# Shaping a minibinder against a NifU N-terminal domain protein

The starting design is a helical minibinder of 63 residues that lays its first two helices against a NIF system FeS cluster assembly NifU N-terminal domain-containing protein from Pseudomonadota. All structures and binding outcomes here are computed from models of the complex, not measured.

Target sequence: MIDNIYSYTILKHAACISKIGRLNNPDATSKKHAHLCGSTVLVDLKIDNNIVTDFSHEVNACVLGQASSSILAHHIIGKKTQDIKMLHKIIQYMLIKDGPPPSAPFEAFSCLQPIKDYKERHASTMLTFNAVIDCIEQIEEKTND

Starting binder sequence: SREDLRRIERAIRRVIDKAREKGVDAVEVAELLEEILQKYNEGVPAEEVVRELRELFDRIDRV

Folding the sequences together gives this model.
Amino acid sequence: MIDNIYSYTILKHAACISKIGRLNNPDATSKKHAHLCGSTVLVDLKIDNNIVTDFSHEVNACVLGQASSSILAHHIIGKKTQDIKMLHKIIQYMLIKDGPPPSAPFEAFSCLQPIKDYKERHASTMLTFNAVIDCIEQIEEKTND
Amino acid sequence: SREDLRRIERAIRRVIDKAREKGVDAVEVAELLEEILQKYNEGVPAEEVVRELRELFDRIDRV
């Protein structure tokens, strides 16, 4: 049903996106496209000692992509990069393989679980995670050399 | 239908985008949207649901 994916919680998150804009001196930037629906997400990220210290984004996405980006924006600062990588895997498993929703400290993403039944929406839902992981990988490549 | 869902989805997005532009409270917008979407779940045709979403857009645009 439509209220299963466009729940009150999803609508509220989409309506209260924070951190819109650009960082002055990001450690990495990533822009991702969902070409079939035309959604885009750009993420600027700063990391110190494997902890996210700053985040900003530009979001041109459907409601589900906006909700996904909004939840991440409200939760990402102060998180360890390894926990964010694990979150990405958990969300992907939840959507693709009907895996369980995230537990603390990421239970806010559990409202995305009904999207598992709408495969054409998976790409837009995952854009923000894909952009953040790319940023983390760029930063790790710089520090591992 | 998939087409009806896409029409409704685009109308919801327009409401949310306008509400953010105007600084309308997210809880209020979410409650108003939920009321309209419940009508679709109760069998109101997609065309009428889209019309109500456009009316909500117009109300927000006047804020």
């Amino acid at each position: 049903m439509i209220d299963n994916i466009y729940s009150y919680t999803i609508l509220k998150h989409a309506a209260c996106i924070s951190k819109i804009g650009r960082l002055n001196n990001p450690d990495a930037t990533s822009k991702k496209h969902a070409h079939l629906c035309g959604s885009t997400v750009l993420v600027d990220l700063k990391i110190d000692n494997n902890i996210v210290t700053d985040f900003s984004h530009e979001v041109n996405a459907c409601v589900l992509g906006q909700a996904s980006s909004s939840i991440l924006a409200h939760h990402i600062i102060g998180k360890k990069t390894q926990d964010i990588k694990m979150l990405h895997k958990i969300i992907q498993y939840m959507l693709i393989k009907d895996g369980p929703p995230p537990s603390a400290p990421f239970e806010a993403f559990s409202c995305l679980q009904p999207i598992k039944d709408y495969k054409e929406r998976h790409a837009s839902t995952m854009l923000t995670f894909n952009a953040v992981i790319d940023c983390i990988e760029q930063i790790e490549e710089k520090t591992n050399d | 239908s998939r087409e009806d869902l896409r029409r409704i989805e685009r109308a919801i997005r327009r409401v949310i985008d306008k509400a953010r532009e105007k600084g309308v409270d997210a809880v209020e917008v979410a409650e108003l949207l939920e009321e309209i979407l419940q009508k679709y779940n109760e069998g109101v045709p997609a065309e009428e649901v889209v019309r109500e979403l456009r009316e909500l857009f117009d109300r927000i645009d006047r804020v």

Helix 1 supplies most of the polar contacts: its Glu9, Arg13, Asp17 and Arg20 reach target residues including Tyr6, Asn60, Gln66 and Arg121. Helix 2 runs along the target's N-terminal region, from Cys16 back to Met1. Each step is built on, and compared with, the best design so far. Residues belong to the binder unless assigned to the target.

## The nonpolar center of the interface

Step 1, Ile12→Leu, is predicted to be helpful and is carried forward. From helix 1, isoleucine touches only target Val63, whereas leucine also reaches target Tyr6 and Leu11. Leu37 meets target Leu11 as well. Moving the side chain's branch one carbon outward probably improves the fit to this nonpolar patch.

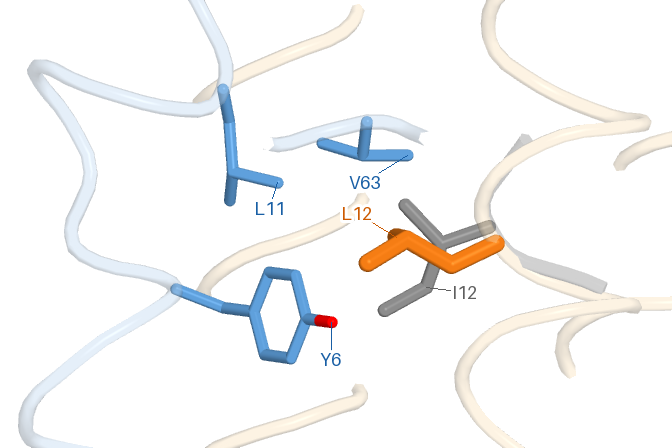
Ile12→Leu, with the old side chain in gray, the new one in orange, and target Tyr6, Leu11 and Val63 in blue. In every panel, a dashed line is a polar contact in that particular model; the text goes by what most predictions agree on, which may be fewer bonds.

With Leu33→Gln in step 2, predicted affinity falls, so leucine stays. Either side chain rests on target Leu11 from helix 2, but a polar amide is likely a poor partner for that hydrocarbon. Leu12 and Leu37 also lose nonpolar contacts, and Glu9 trades its salt bridge with target Arg121 for contact with target Cys62 and Val63.

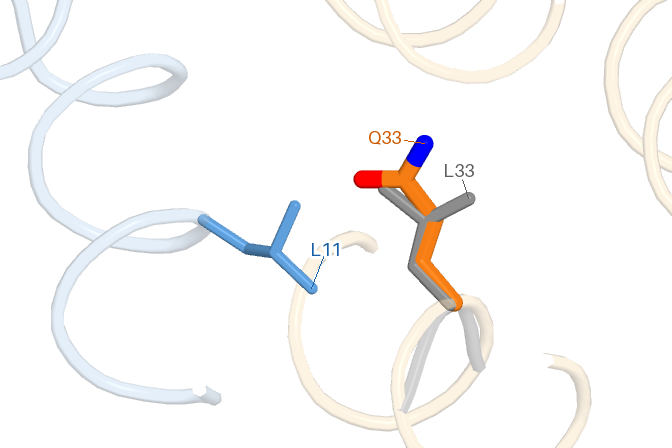
Leu33→Gln beside target Leu11.

## The target's N-terminus and nearby surface

Step 3 combines Glu9→Gln + Leu12→Ile + Asn41→Asp, leaves predicted affinity about level, and is not adopted. Gln9 replaces the salt bridge to target Arg121 with a hydrogen bond, and Ile12 loses target Leu11. Where Asn41 leans on target Asp3, Asp41 hydrogen-bonds to the backbone of target Ile2 and Asp3, though it brings like charges together. Gains and losses may cancel.

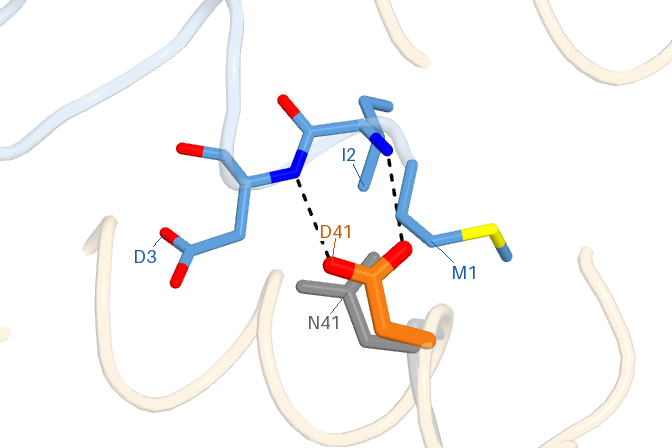
Asn41→Asp beside target Met1, Ile2 and Asp3.

Tyr40→Ser, step 4, is predicted to be harmless. The tyrosine on helix 2 lies against target Ile2, while serine only grazes target Met1 and Ile2, suggesting that the ring contributes little. With nothing gained, Tyr40 remains.

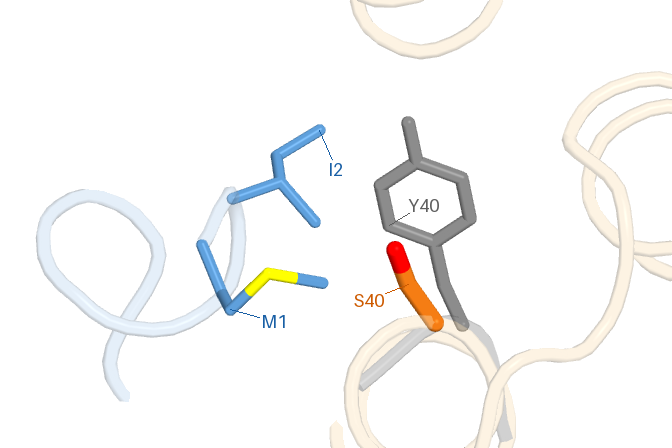
Tyr40→Ser near target Met1 and Ile2.

In step 5, Ala26→Pro + Leu37→Val + Asn41→Asp is expected to enhance affinity, and all three mutations join Leu12 in the best design so far. Pro26 keeps alanine's contacts with target Ala15 and Cys16 and may stiffen the start of helix 2. Position 37 shifts from target Leu11 to target Ile2 and Tyr6. Asp41 goes beyond asparagine's simple contact with target Asp3, hydrogen-bonding to the backbone of target Met1, Ile2 and Asp3. A carboxylate suits exposed backbone NH groups, which may offset the nearby negative charge.

Elsewhere, Glu9 gains target Cys62 and Val63, while Leu12 retains only target Tyr6. No single mutation can be given the credit.

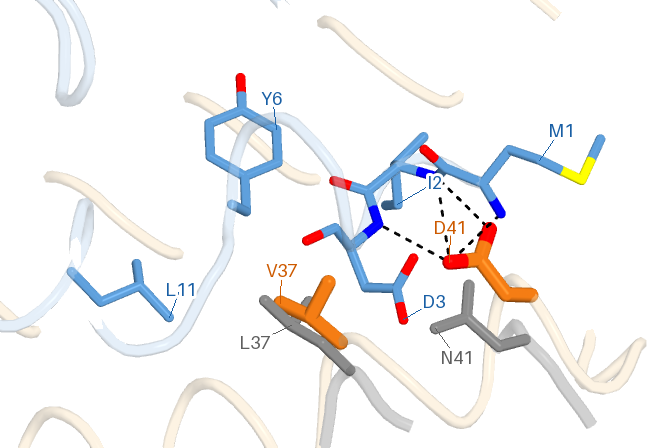
Leu37→Val + Asn41→Asp among target Met1, Ile2, Asp3, Tyr6 and Leu11.

## Helix 2 and positions beyond the contact face

Step 6, Leu33→Gln + Glu42→Ala + Val49→Thr, is predicted to be harmful and is dropped. Gln33 still meets target Leu11, but Glu34 loses its contact there. Position 42 on helix 2 and position 49 on helix 3 have no lasting contact with the target before or after. Step 2 makes Gln33 the likeliest cause, although the other mutations could affect the binder's fold.

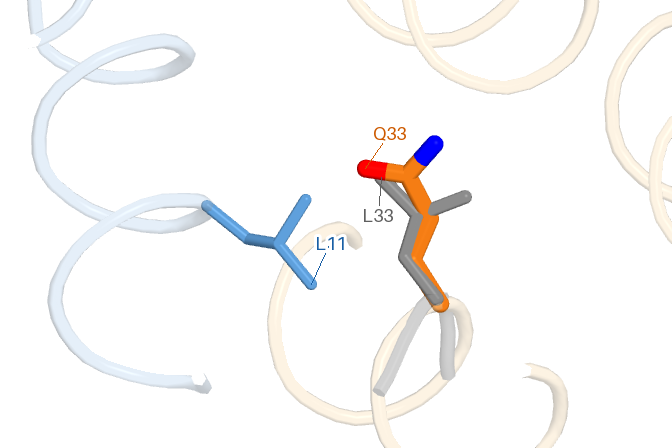
Leu33→Gln next to target Leu11.

Step 7 makes Val63→Gln at the binder's own C-terminus, and predicted affinity hardly moves. Neither side chain engages the target from this loop, which fits the result, and Glu34 slips off target Leu11 at no evident cost. Valine is retained.

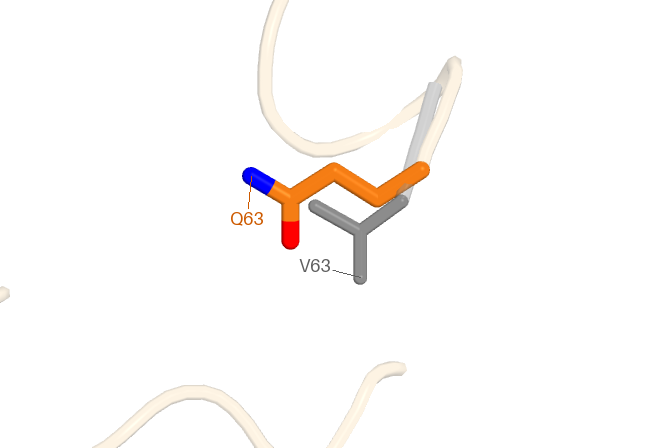
The binder's Val63→Gln, with no target residue close enough to be drawn.

Glu34→Leu in step 8 is expected to leave affinity much the same and is not kept. Glutamate lies on target Tyr8 and Leu11, with its charge near target Asp3. Leucine removes that repulsion and touches target Ser7 and Tyr8, while Gln38 gains a hydrogen bond to target Asp3. These seemingly useful changes bring no net benefit, so the repulsion may be mild.

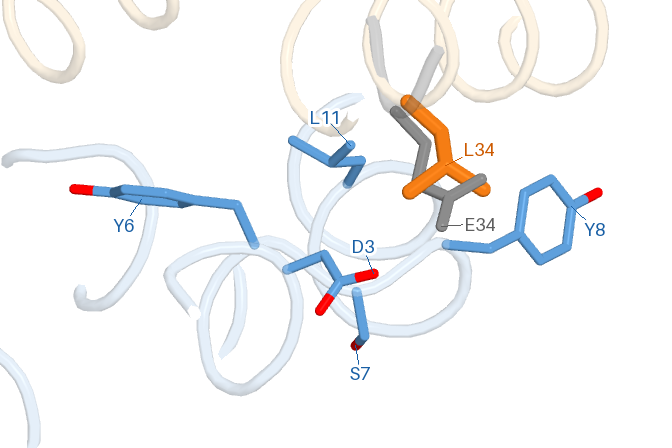
Glu34→Leu with target Asp3, Ser7, Tyr8 and Leu11.

Step 9 introduces Pro26→Thr + Leu33→Ile + Glu34→Met, and predicted affinity falls sharply. The contacts do not explain this: Thr26 keeps target Ala15 and Cys16, Ile33 keeps target Leu11, and Met34 adds target Ser7 to Tyr8 and Leu11. Two new β-branched residues might strain helix 2, but that is conjecture. The set is discarded.

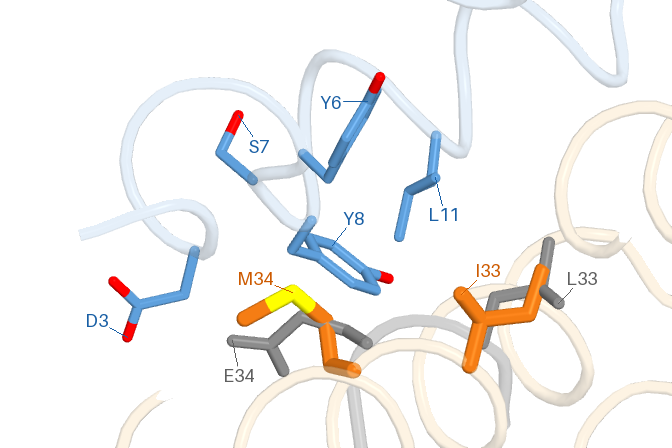
Leu33→Ile + Glu34→Met with target Ser7, Tyr8 and Leu11.

## Polar contacts and their neighbors

Step 10, Arg13→Asp on helix 1, is expected to reduce affinity. Arginine rests on target Ala61 and hydrogen-bonds to its backbone and to target Asn60. Aspartate instead touches target Cys62 and bonds to the backbone of target Val63, a bond that Glu9 loses. A short acceptor apparently cannot stand in for a long donor here, and Arg13 stays.

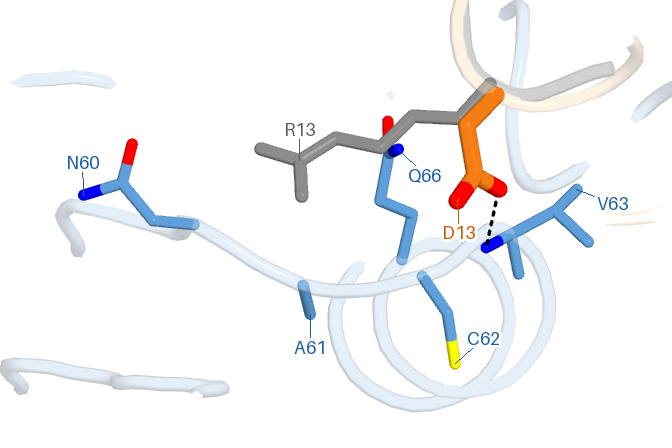
Arg13→Asp beside target Asn60, Ala61, Cys62 and Val63.

Gln38→Arg in step 11 is predicted to be harmless, but earns no place in the design. A positive charge on helix 2 could in principle pair with target Asp3, yet arginine, like glutamine, only brushes it and forms no salt bridge.

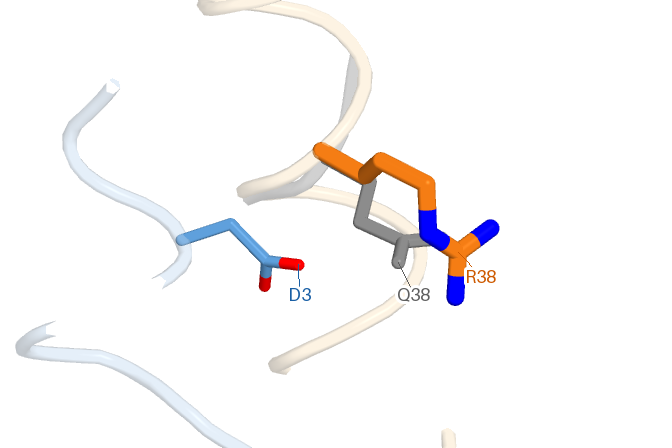
Gln38→Arg near target Asp3.

In step 12, Ile16→Met + Arg20→His + Glu31→Arg leaves predicted affinity essentially unchanged and is set aside. Met16 keeps target Ala14 and Val63 and adds target Leu11 and Ala15. His20 moves from target Ile17 to Ala15 but preserves arginine's hydrogen bonds to target Gln66 and the Ala14 backbone, which may explain the tolerance. Arg31 mostly withdraws from target Tyr8.

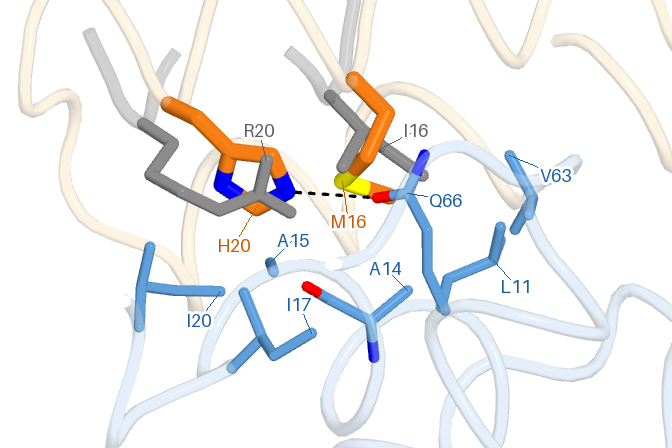
Ile16→Met + Arg20→His among target Leu11, Ala14, Ala15, Ile17, Val63 and Gln66.

Step 13, Glu9→Asp + Val27→Ser + Glu31→Arg, is predicted to be neutral and is not carried forward. Although shorter, Asp9 reproduces glutamate's hydrogen bonds to target Tyr6 and the Val63 backbone, along with the salt bridge to target Arg121. Ser27 exchanges valine's packing against target Lys12 for hydrogen bonds to target Tyr8 and Lys12. These may compensate as Arg31 loosens from target Tyr8 and Asp17 loses its bond to target Gln66.

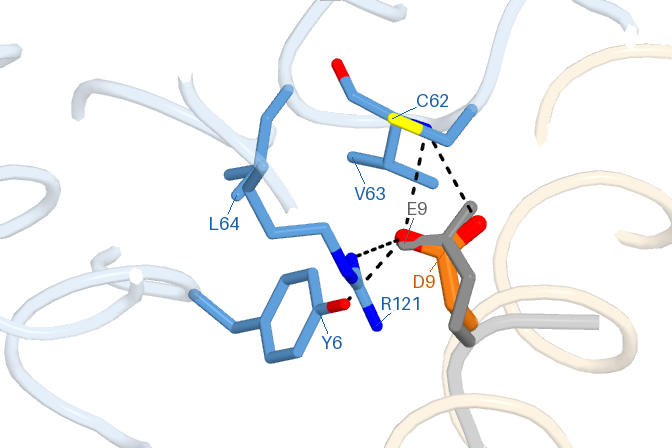
Glu9→Asp with target Tyr6, Cys62, Val63 and Arg121.

Glu9→Ser + Arg20→Glu + Asp41→Glu, step 14, is expected to reduce affinity greatly and is rejected. The binder now sits differently on the target. Ser9 only skims target Ala15 and Ile17, Glu20 pairs with target Lys12, and Glu41 lies at target Ala61 and Cys62 instead of the N-terminus. Shortening one polar anchor, reversing the charge of another and lengthening a third probably removes the support for the original orientation.

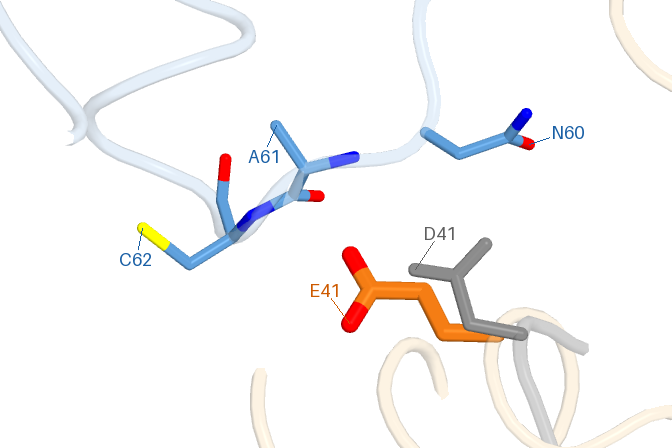
Asp41→Glu near target Asn60, Ala61 and Cys62, with the old binder laid onto the new pose.

## Packing along both helices

Step 15 tests Leu5→Gln + Leu12→Val + Asp41→Asn, which is predicted to be very harmful and is not kept. On helix 1, Gln5 holds target Ile2 but loses target Tyr118, and the smaller Val12 gives up target Tyr6, scarcely reaching target Leu11 and Val63. Asn41 retains backbone bonding only to target Ile2, and Glu9 parts from target Cys62 and Val63. Both packing and hydrogen bonding appear to suffer, though their shares cannot be separated.

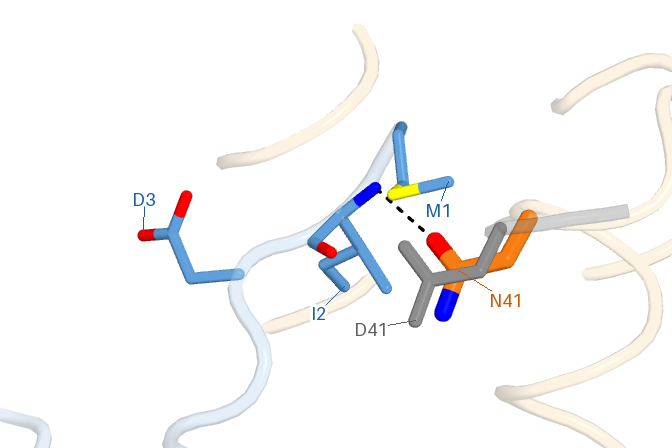
Asp41→Asn beside target Met1, Ile2 and Asp3.

With Arg20→Met + Ala30→Thr + Gln38→His in step 16, predicted affinity falls steeply, and the set is dropped. Met20 touches target Ala15 and Ile17 but cannot donate arginine's hydrogen bonds, and Asp17 also loses target Gln66. Thr30 brings more bulk to alanine's site among target Tyr8, Leu11 and Lys12. Lost bonds, crowding or both may outweigh the new hydrogen bond from His38 to target Asp3.

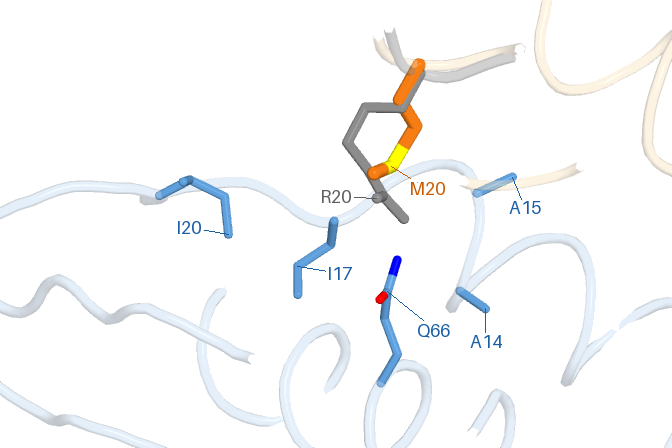
Arg20→Met with target Ala14, Ala15, Ile17 and Gln66.

Step 17 makes Glu31→Arg alone, and predicted affinity holds steady. Both side chains lean on target Tyr8 from helix 2, so the sign of the charge seems unimportant, consistent with steps 12 and 13. Glu31 remains.

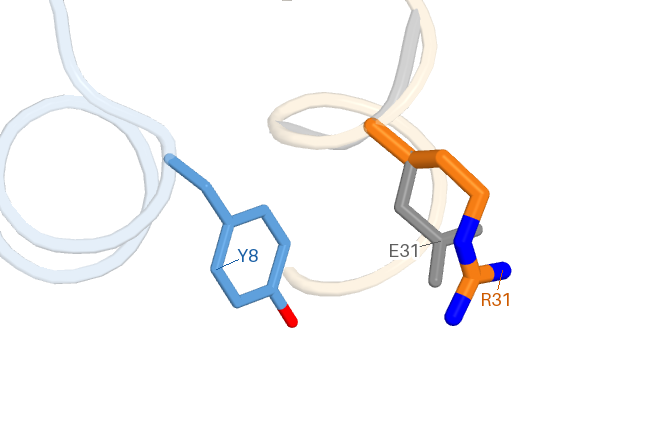
Glu31→Arg beside target Tyr8.

In step 18, Leu12→Ile + Ile16→Leu + Lys18→Arg is expected to reduce affinity and is not adopted. Ile12 keeps target Tyr6 and adds target Val63, Leu16 adds target Ala15, and position 18 stays clear of the interface. However, Glu9 loses its hydrogen bond to target Tyr6 and its salt bridge to target Arg121, and Val27 leaves target Lys12. Reshaping the nonpolar center may disturb the polar contacts beside it.

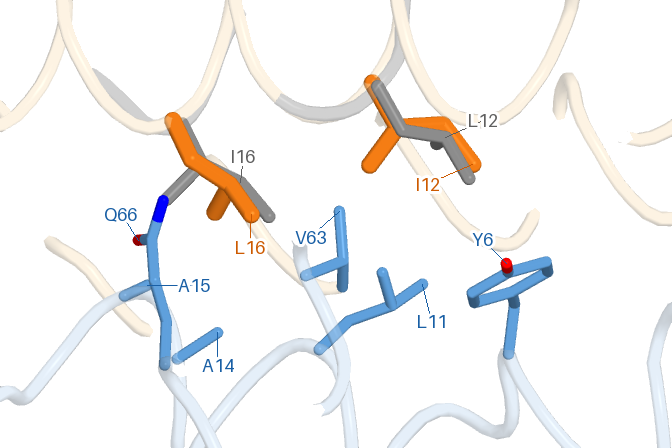
Leu12→Ile + Ile16→Leu among target Tyr6, Leu11, Ala14, Ala15 and Val63.

## The interface as a whole

The best design overall comes from step 5 and carries Ile12→Leu + Ala26→Pro + Leu37→Val + Asn41→Asp. Its predicted affinity is far above that of the starting design, and its interface is modeled with confidence.

Final binder sequence: SREDLRRIERALRRVIDKAREKGVDPVEVAELLEEIVQKYDEGVPAEEVVRELRELFDRIDRV

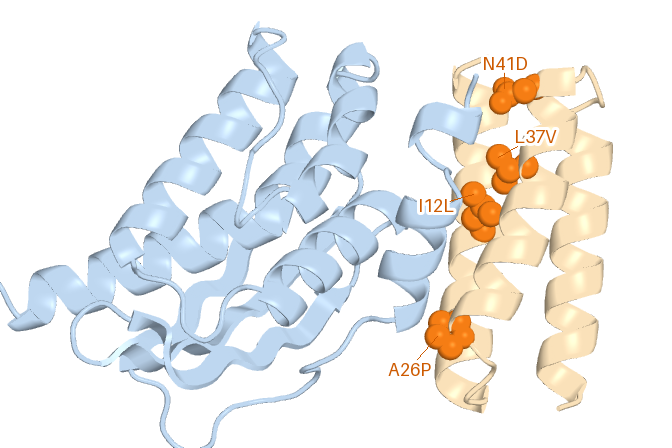
The final complex, with the target in pale blue, the binder in pale orange, and side chains that differ from the start as orange spheres.

The predictions favor a nonpolar center fitted to target Ile2, Tyr6, Leu11 and Val63. Single mutations support leucine over isoleucine at binder position 12, and leucine over glutamine at 33. Leu5, Ile16, Pro26, the small Ala30 and Val37 complete the packing, though the evidence for them comes only from combined mutations.

Around that center, the predictions favor an acid at 9 facing target Tyr6 and Arg121, arginine at 13 for target Asn60 and Ala61, a hydrogen-bond donor at 20 for target Ala14 and Gln66, and aspartate at 41 for the target's N-terminal backbone. Of these, only position 13 is tested alone. Binder positions 31, 34, 38, 40 and 63 each accept a substitution with little predicted effect. The models argue against a polar residue at 33, an acid at 13, stripping several polar anchors at once, and extra packing that comes at the cost of established hydrogen bonds.